# Side-chain swaps in a minibinder against a tetratricopeptide repeat protein

The target, a tetratricopeptide repeat protein from Flavobacteriaceae or possibly one domain of it: MEPHFDGLEFELSFAYNHLGQYEKAILILKRAIENNPKYFYFYRELGFSYKNLNRIEKAEKTYRKGIKMSNNNFEKSEMAINMAQSYFELRNKEKFDEWAKLTKKYAKKGSRYAQFIDLFEQKWNEK

The starting binder, 83 residues long: MSLVDELFEIAKKDAKNLSPKKREIILVAYARIIYRRIKAKGKENSPKVKKAKKEYDERVSKKGKMSSKEFKEVLDKLYDLIK

Here is the predicted structure of the unmutated complex.
Amino acid sequence: MEPHFDGLEFELSFAYNHLGQYEKAILILKRAIENNPKYFYFYRELGFSYKNLNRIEKAEKTYRKGIKMSNNNFEKSEMAINMAQSYFELRNKEKFDEWAKLTKKYAKKGSRYAQFIDLFEQKWNEK
Amino acid sequence: MSLVDELFEIAKKDAKNLSPKKREIILVAYARIIYRRIKAKGKENSPKVKKAKKEYDERVSKKGKMSSKEFKEVLDKLYDLIK
């Protein structure tokens, strides 16, 4: 166990995710969260792993936990935009609207993430 | 097989399919893991490790253009430090 995260679990899981080895990243990250439940990067990477395995409901649960653990609105908006994007791609309007609202709650006005939500909403009406 | 050993094997097998950017990302992550293990064993100041670190730093300073062959060579050299 590492009492202070120094990048070992993060670097391993980050490398595995970039290799497309999402299941291995999940194993590392679930253990890492047990040992250090307030480290934002673990939730971001775990949500990313689940999203890429098309495990959207688990990604959503993971990002909700990460948002609860975070004390930084940029971090919260970064996780929320991933779920908004996922539900946009799935054409689930109710879930998209929920996560878009959450993204804008945390995103700074005029920020990149707020602009991405506006773009998704515009494109929704085009297709 | 440890997660580090598996990462090493998978990264080498997949080297040609990785973009240059992904090679850089994976290599930096791997190097950090290796050197932290060396530090945990108290061997970070050995001449062998210092030489290897100097060679690694020089090679990666070229940034973003690492071929798959070069990537595999650096991975092998890093892995040799903990073998």
């Amino acid at each position: 166990m590492e009492p202070h995260f120094d990048g070992l679990e993060f670097e391993l899981s980050f490398a595995y995710n970039h290799l497309g080895q999402y299941e291995k990243a999940i194993l590392i990250l679930k253990r890492a969260i047990e040992n250090n439940p307030k480290y934002f990067y673990f939730y971001r990477e775990l949500g990313f792993s689940y999203k890429n395995l098309n495990r959207i409901e688990k990604a959503e649960k993971t990002y909700r936990k990460g948002i609860k653990m975070s004390n930084n609105n940029f971090e919260k908006s970064e996780m929320a935009i991933n779920m908004a994007q996922s539900y946009f791609e799935l054409r689930n309007k109710e879930k998209f609207d929920e996560w878009a609202k959450l993204t804008k709650k945390y995103a700074k006005k005029g920020s990149r993430y707020a602009q991405f939500i506006d773009l998704f909403e515009q494109k929704w009406n085009e297709k | 097989m440890s997660l580090v050993d598996e990462l090493f094997e998978i990264a080498k097998k997949d080297a040609k399919n990785l973009s240059p950017k992904k090679r850089e990302i994976i290599l930096v992550a791997y190097a950090r893991i290796i050197y932290r293990r060396i530090k945990a064993k108290g061997k970070e100041n050995s001449p062998k490790v210092k030489k290897a670190k100097k060679e690694y730093d020089e090679r990666v300073s070229k940034k973003g253009k690492m071929s798959s062959k070069e990537f595999k060579e650096v991975l092998d050299k890093l892995y040799d430090l903990i073998k």

The target site combines helical residues E11, L12, F14, A15, Y16, H18, L19, K24 and I28 with loop residues F5, D6, G7, L8 and Q21. The binder meets it mainly through helices 1 and 2.

Every structure and binding outcome here is computed, and none is measured. Each step swaps binder residues in the parent, the best design so far.

## Step 1: D14I

With the parent as the baseline, D14I lowers predicted affinity. In helix 1, aspartate only grazes target L19, while isoleucine packs against it. Other contacts shift, with some gains, but binder L18 loses L19 and binder L7 loses its backbone hydrogen bond to target Y16. These losses may offset the added packing. The parent stays.

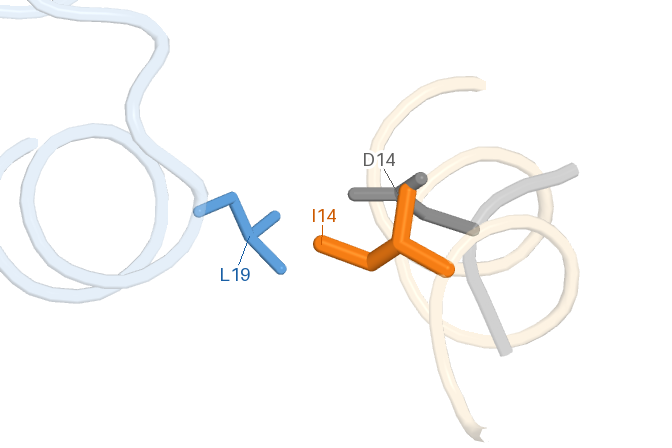
D14I beside target L19, with the old side chain gray, the new one orange and target residues blue. These views use one predicted model apiece and draw its polar contacts as dashes; the text goes by what most predictions agree on, which may be fewer bonds.

## Step 2: L3Q

Given L3Q, predicted binding stays about level. This helix 1 leucine rests on target L12, Y16 and I28. Glutamine keeps the L12 packing and the backbone hydrogen bond to Y16, suggesting that the other packing is dispensable. Leucine is retained.

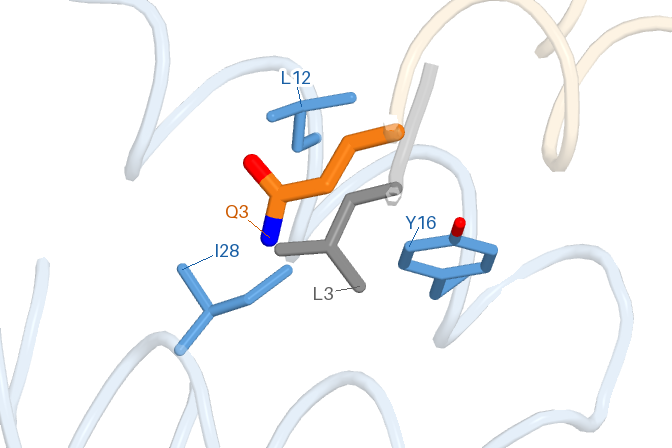
L3Q with target L12, Y16 and I28.

## Step 3: I33R

All told, the I33R variant is predicted to bind far more weakly. In helix 2, isoleucine packs against target L8, E11 and L12; with arginine, no reliable complex emerges. A long, charged side chain probably suits this leucine-lined patch poorly, despite the nearby glutamate. The swap is dropped.

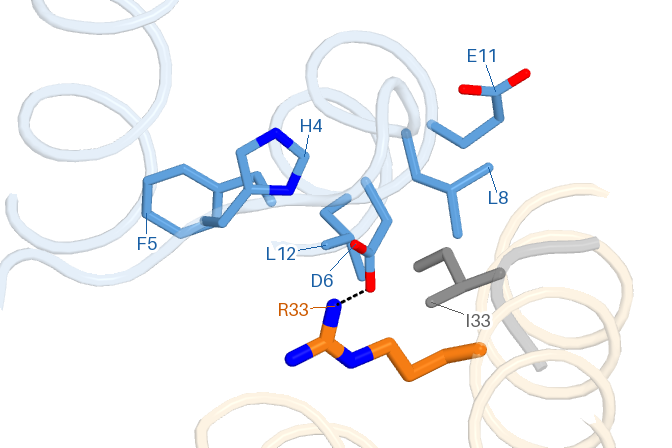
I33R with target H4, F5, D6, L8, E11 and L12.

## Step 4: E6D and D14Q

Together, E6D and D14Q raise predicted affinity over the parent. The shorter acid at position 6 keeps the salt bridge to target K24 and adds a hydrogen bond to target Y16, while binder L7 loses its backbone bond to that tyrosine. Glutamine at 14, whose amide can donate hydrogen bonds, bonds to the backbone of target L19, a residue aspartate hardly reached. Either swap could be responsible, and both enter the new parent.

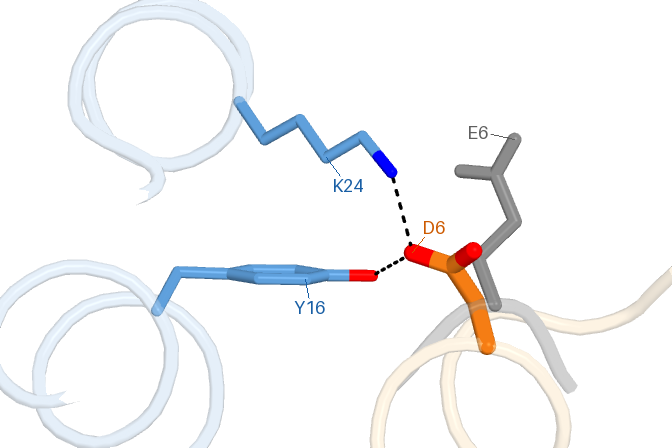
E6D with target Y16 and K24.

## Step 5: L7F

With L7F, modelled binding drops. Leucine in helix 1 covers target L12, A15 and Y16; phenylalanine adds L19 and a backbone hydrogen bond to Y16. However, binder L3 loses target Y16 and binder R36 loses target L8, so the ring may unsettle the wider fit. Leucine stays.

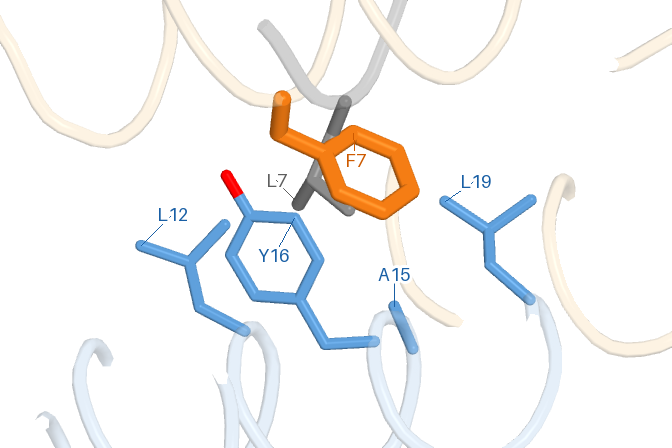
L7F with target L12, A15, Y16 and L19.

## Step 6: R36Q

The R36Q variant is expected to bind about as well as the parent. Glutamine preserves this helix 2 position's packing on target L8 but gives up arginine's hydrogen bond to the backbone of target G7. Neither that bond nor the charge seems essential. The parent is unchanged.

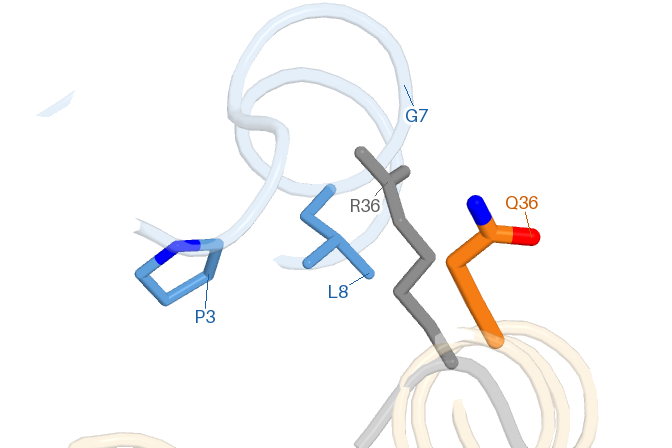
R36Q with target P3, G7 and L8.

## Step 7: R32F

Relative to the parent, R32F sharply lowers predicted affinity. Arginine in helix 2 lies against target E11, whereas the variant cannot be placed with confidence. A rigid, nonpolar ring is plausibly a poor neighbor for a carboxylate. Arginine stays.

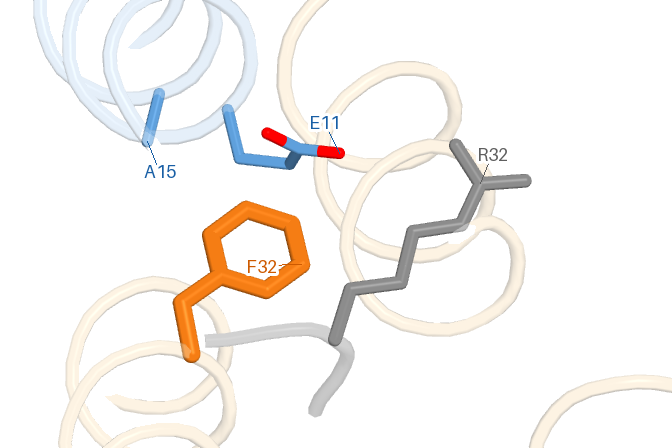
R32F, laid onto the parent's pose, with target E11 and A15.

## Step 8: A29D and I33A

Given A29D and I33A, predicted binding falls steeply, and no dependable pose remains. In helix 2, A29 lightly brushes target E11, F14 and A15, so aspartate could bring crowding and repulsion from E11. Alanine at 33 removes much of the side chain that covers target L8, E11 and L12. The effects cannot be separated, and neither swap is kept.

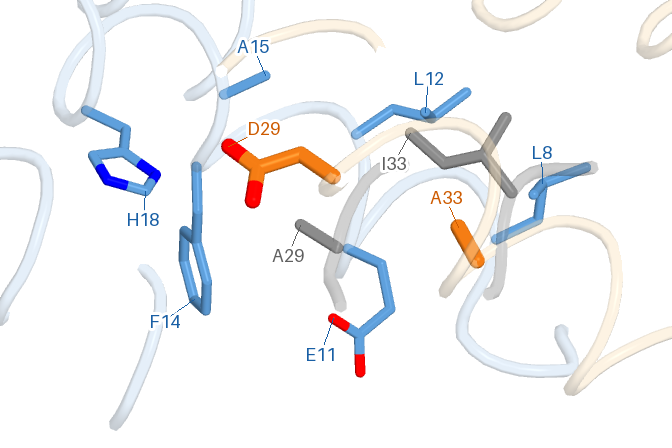
I33A and A29D with target L8, E11, L12, F14, A15 and H18.

## Step 9: K22E

The K22E variant binds far more weakly in the model. This helix 2 lysine only skims target H18, and glutamate makes no lasting contact. Binder Q14 loses its bond to the target L19 backbone and binder L3 leaves target I28, although binder A29 and R36 gain packing. Charge reversal may shift the pose, but the local contacts do not explain so large a drop. Lysine stays.

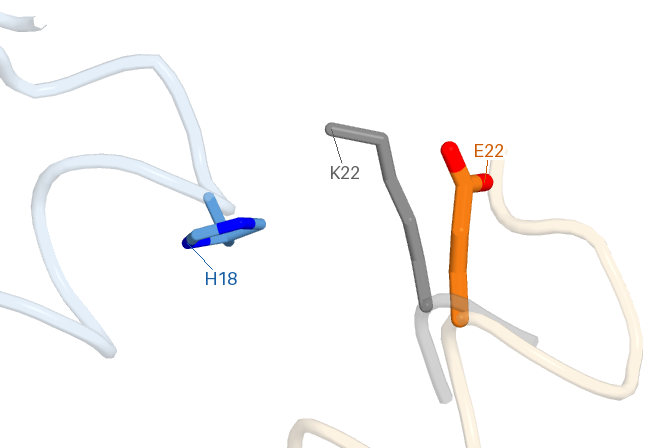
K22E beside target H18.

## Step 10: R32Q

R32Q keeps predicted affinity near baseline. Glutamine has only faint contact with target E11, where arginine packs against it. Set beside R32F, this suggests that polarity or flexibility matters more here than positive charge. The parent stands.

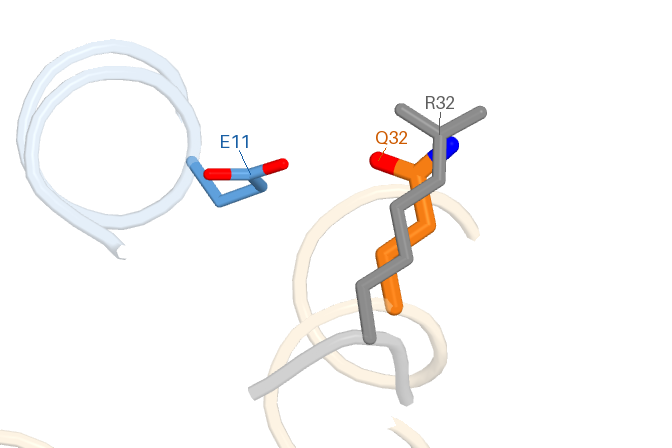
R32Q beside target E11.

## Step 11: L7Y and R32K

With L7Y and R32K, computed binding drops sharply. Tyrosine keeps target A15 and reaches L19 but loses L12 and Y16. Binder L3 also loses Y16, and binder A11 loses L19. Lysine stays against target E11 and forms a salt bridge with it. Step 5 makes the ring the likelier culprit, though this pair cannot establish that. Both swaps are discarded.

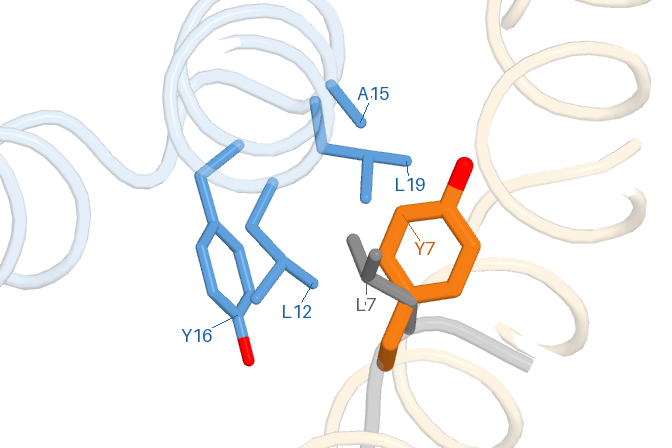
L7Y with target L12, A15, Y16 and L19.

## Step 12: Q14I

Overall, the Q14I variant is predicted to bind much more weakly. Isoleucine cannot reproduce glutamine's hydrogen bond to the target L19 backbone and scarcely touches that residue. Together with step 1, this argues for a polar side chain at 14. Glutamine stays.

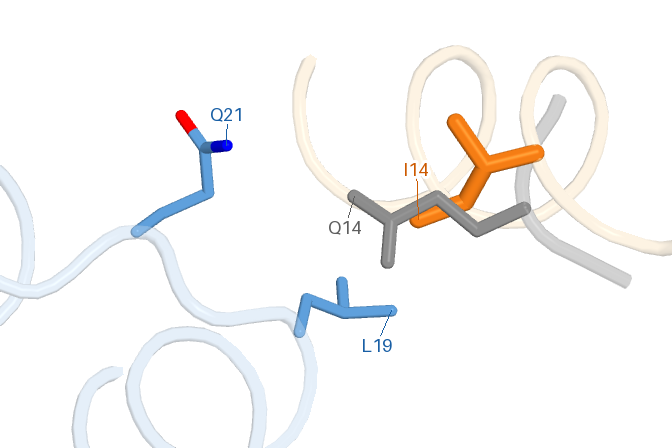
Q14I with target L19 and Q21.

## Step 13: K22Q and I26T

Against the parent, K22Q with I26T greatly lowers predicted affinity. Glutamine gains a hydrogen bond to the backbone of target H18. One turn along helix 2, isoleucine packs on target H18 and L19, but the smaller, polar threonine keeps only L19. Binder A11 loses L19 too. Thinner hydrophobic cover may be the cause, though neither swap is isolated. Neither is kept.

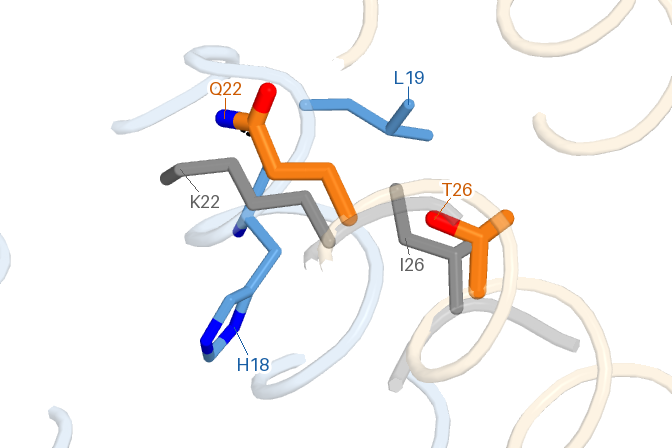
I26T and K22Q with target H18 and L19.

## Step 14: F71A

Given F71A, predicted binding falls steeply, leaving no trustworthy pose. F71 sits in helix 4 with no stable target contact, so interface contacts cannot explain this. Its ring may support the binder's own fold. Phenylalanine stays.

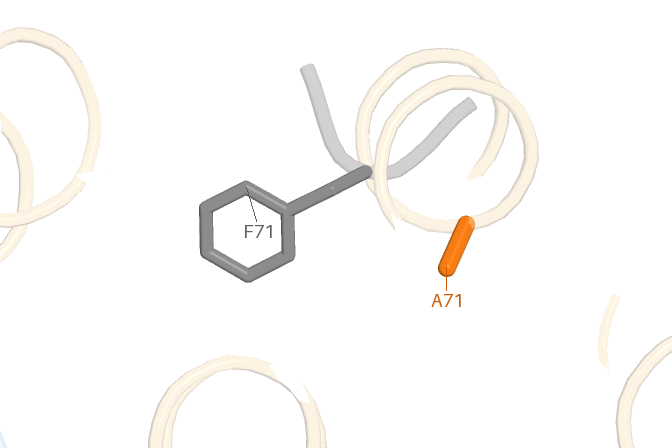
F71A, laid onto the parent's pose, with no target residue near enough to draw.

## Step 15: I25K

All told, the I25K variant is predicted to bind more strongly. Both side chains pack from helix 2 against target F14 and H18, so the contacts alone do not explain the gain. Lysine's hydrocarbon stem may preserve the packing while its charged tip suits solvent or the aromatic rings. This becomes the parent.

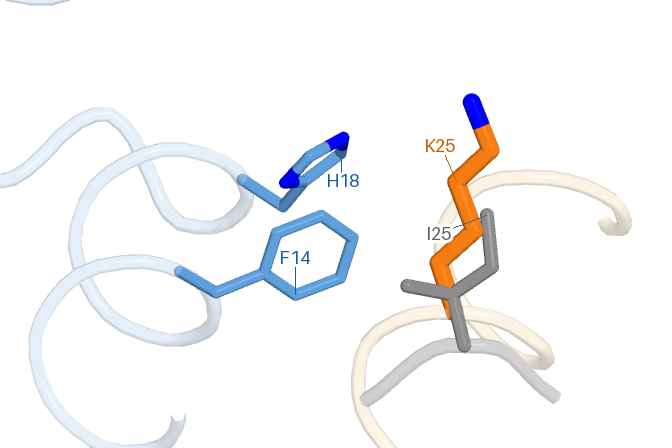
I25K with target F14 and H18.

## Step 16: K22R

K22R leaves predicted affinity roughly at baseline. Arginine turns lysine's glancing contact with target H18 into a hydrogen bond to its backbone, without evident benefit. Retaining the positive charge may matter more than making that bond. Lysine is retained.

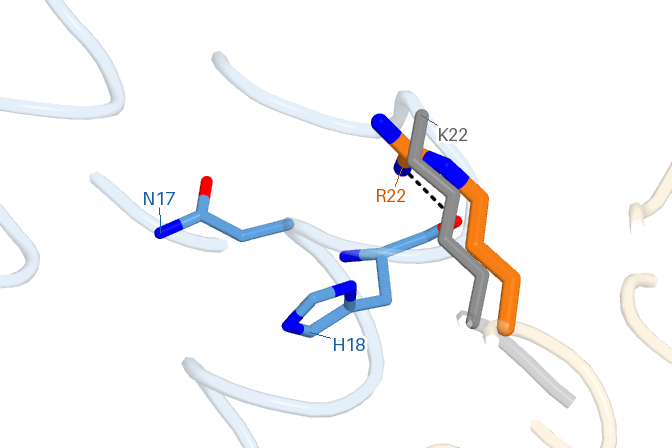
K22R with target N17 and H18.

## Step 17: I26F

With I26F, predicted binding rises. Isoleucine contacts target H18 and L19, while phenylalanine covers A15 and L19, and binder A29 also settles onto A15. Binder L3 loses target I28 and binder L7 loses target L12. The ring plausibly fills space above the small target alanine well enough to compensate. The swap is kept.

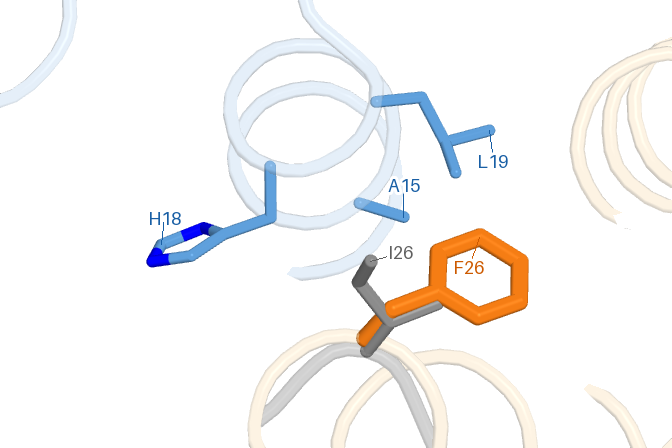
I26F with target A15, H18 and L19.

## The resulting design

The best design overall carries E6D, D14Q, I25K and I26F: MSLVDDLFEIAKKQAKNLSPKKREKFLVAYARIIYRRIKAKGKENSPKVKKAKKEYDERVSKKGKMSSKEFKEVLDKLYDLIK

It is predicted to bind far more strongly than the starting binder, with a confidently modelled interface.

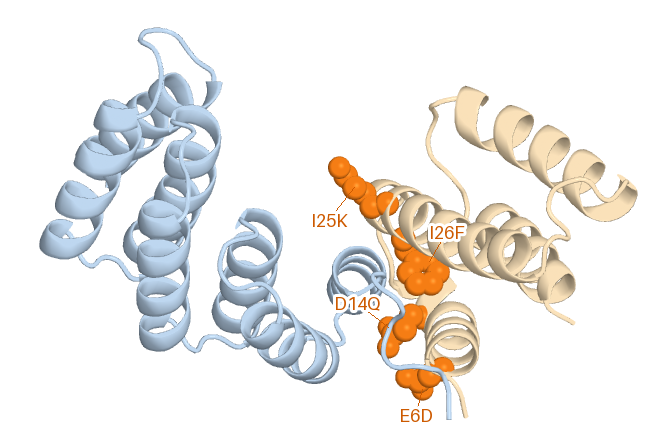
The final complex, with the target pale blue, the binder pale orange and side chains that differ from the start as orange spheres.

## What this target wants from a binder

The predictions favor a hydrophobic center over target L12, A15, Y16 and L19: leucine at binder position 7, phenylalanine at 26 and isoleucine at 33. Binder A29 fits against A15, while binder I10, A11 and L18 help cover L19.

Around this center, they favor polar side chains. Binder D6 pairs with target Y16 and K24, and binder K25 lies against target F14 and H18. Glutamine is preferred to isoleucine at 14, although its hydrogen bond is not among the final model's contacts. Position 22 accepts lysine or arginine, and positions 3, 32 and 36 each tolerate glutamine.

The predictions disfavor aromatic rings at 7 and 32, arginine at 33, glutamate at 22, and trimming binder F71, even though it lies off the interface. The pairs A29D with I33A and K22Q with I26T are also best avoided. Throughout, an added contact is no guarantee of better predicted binding, because the rest of the interface can shift with it.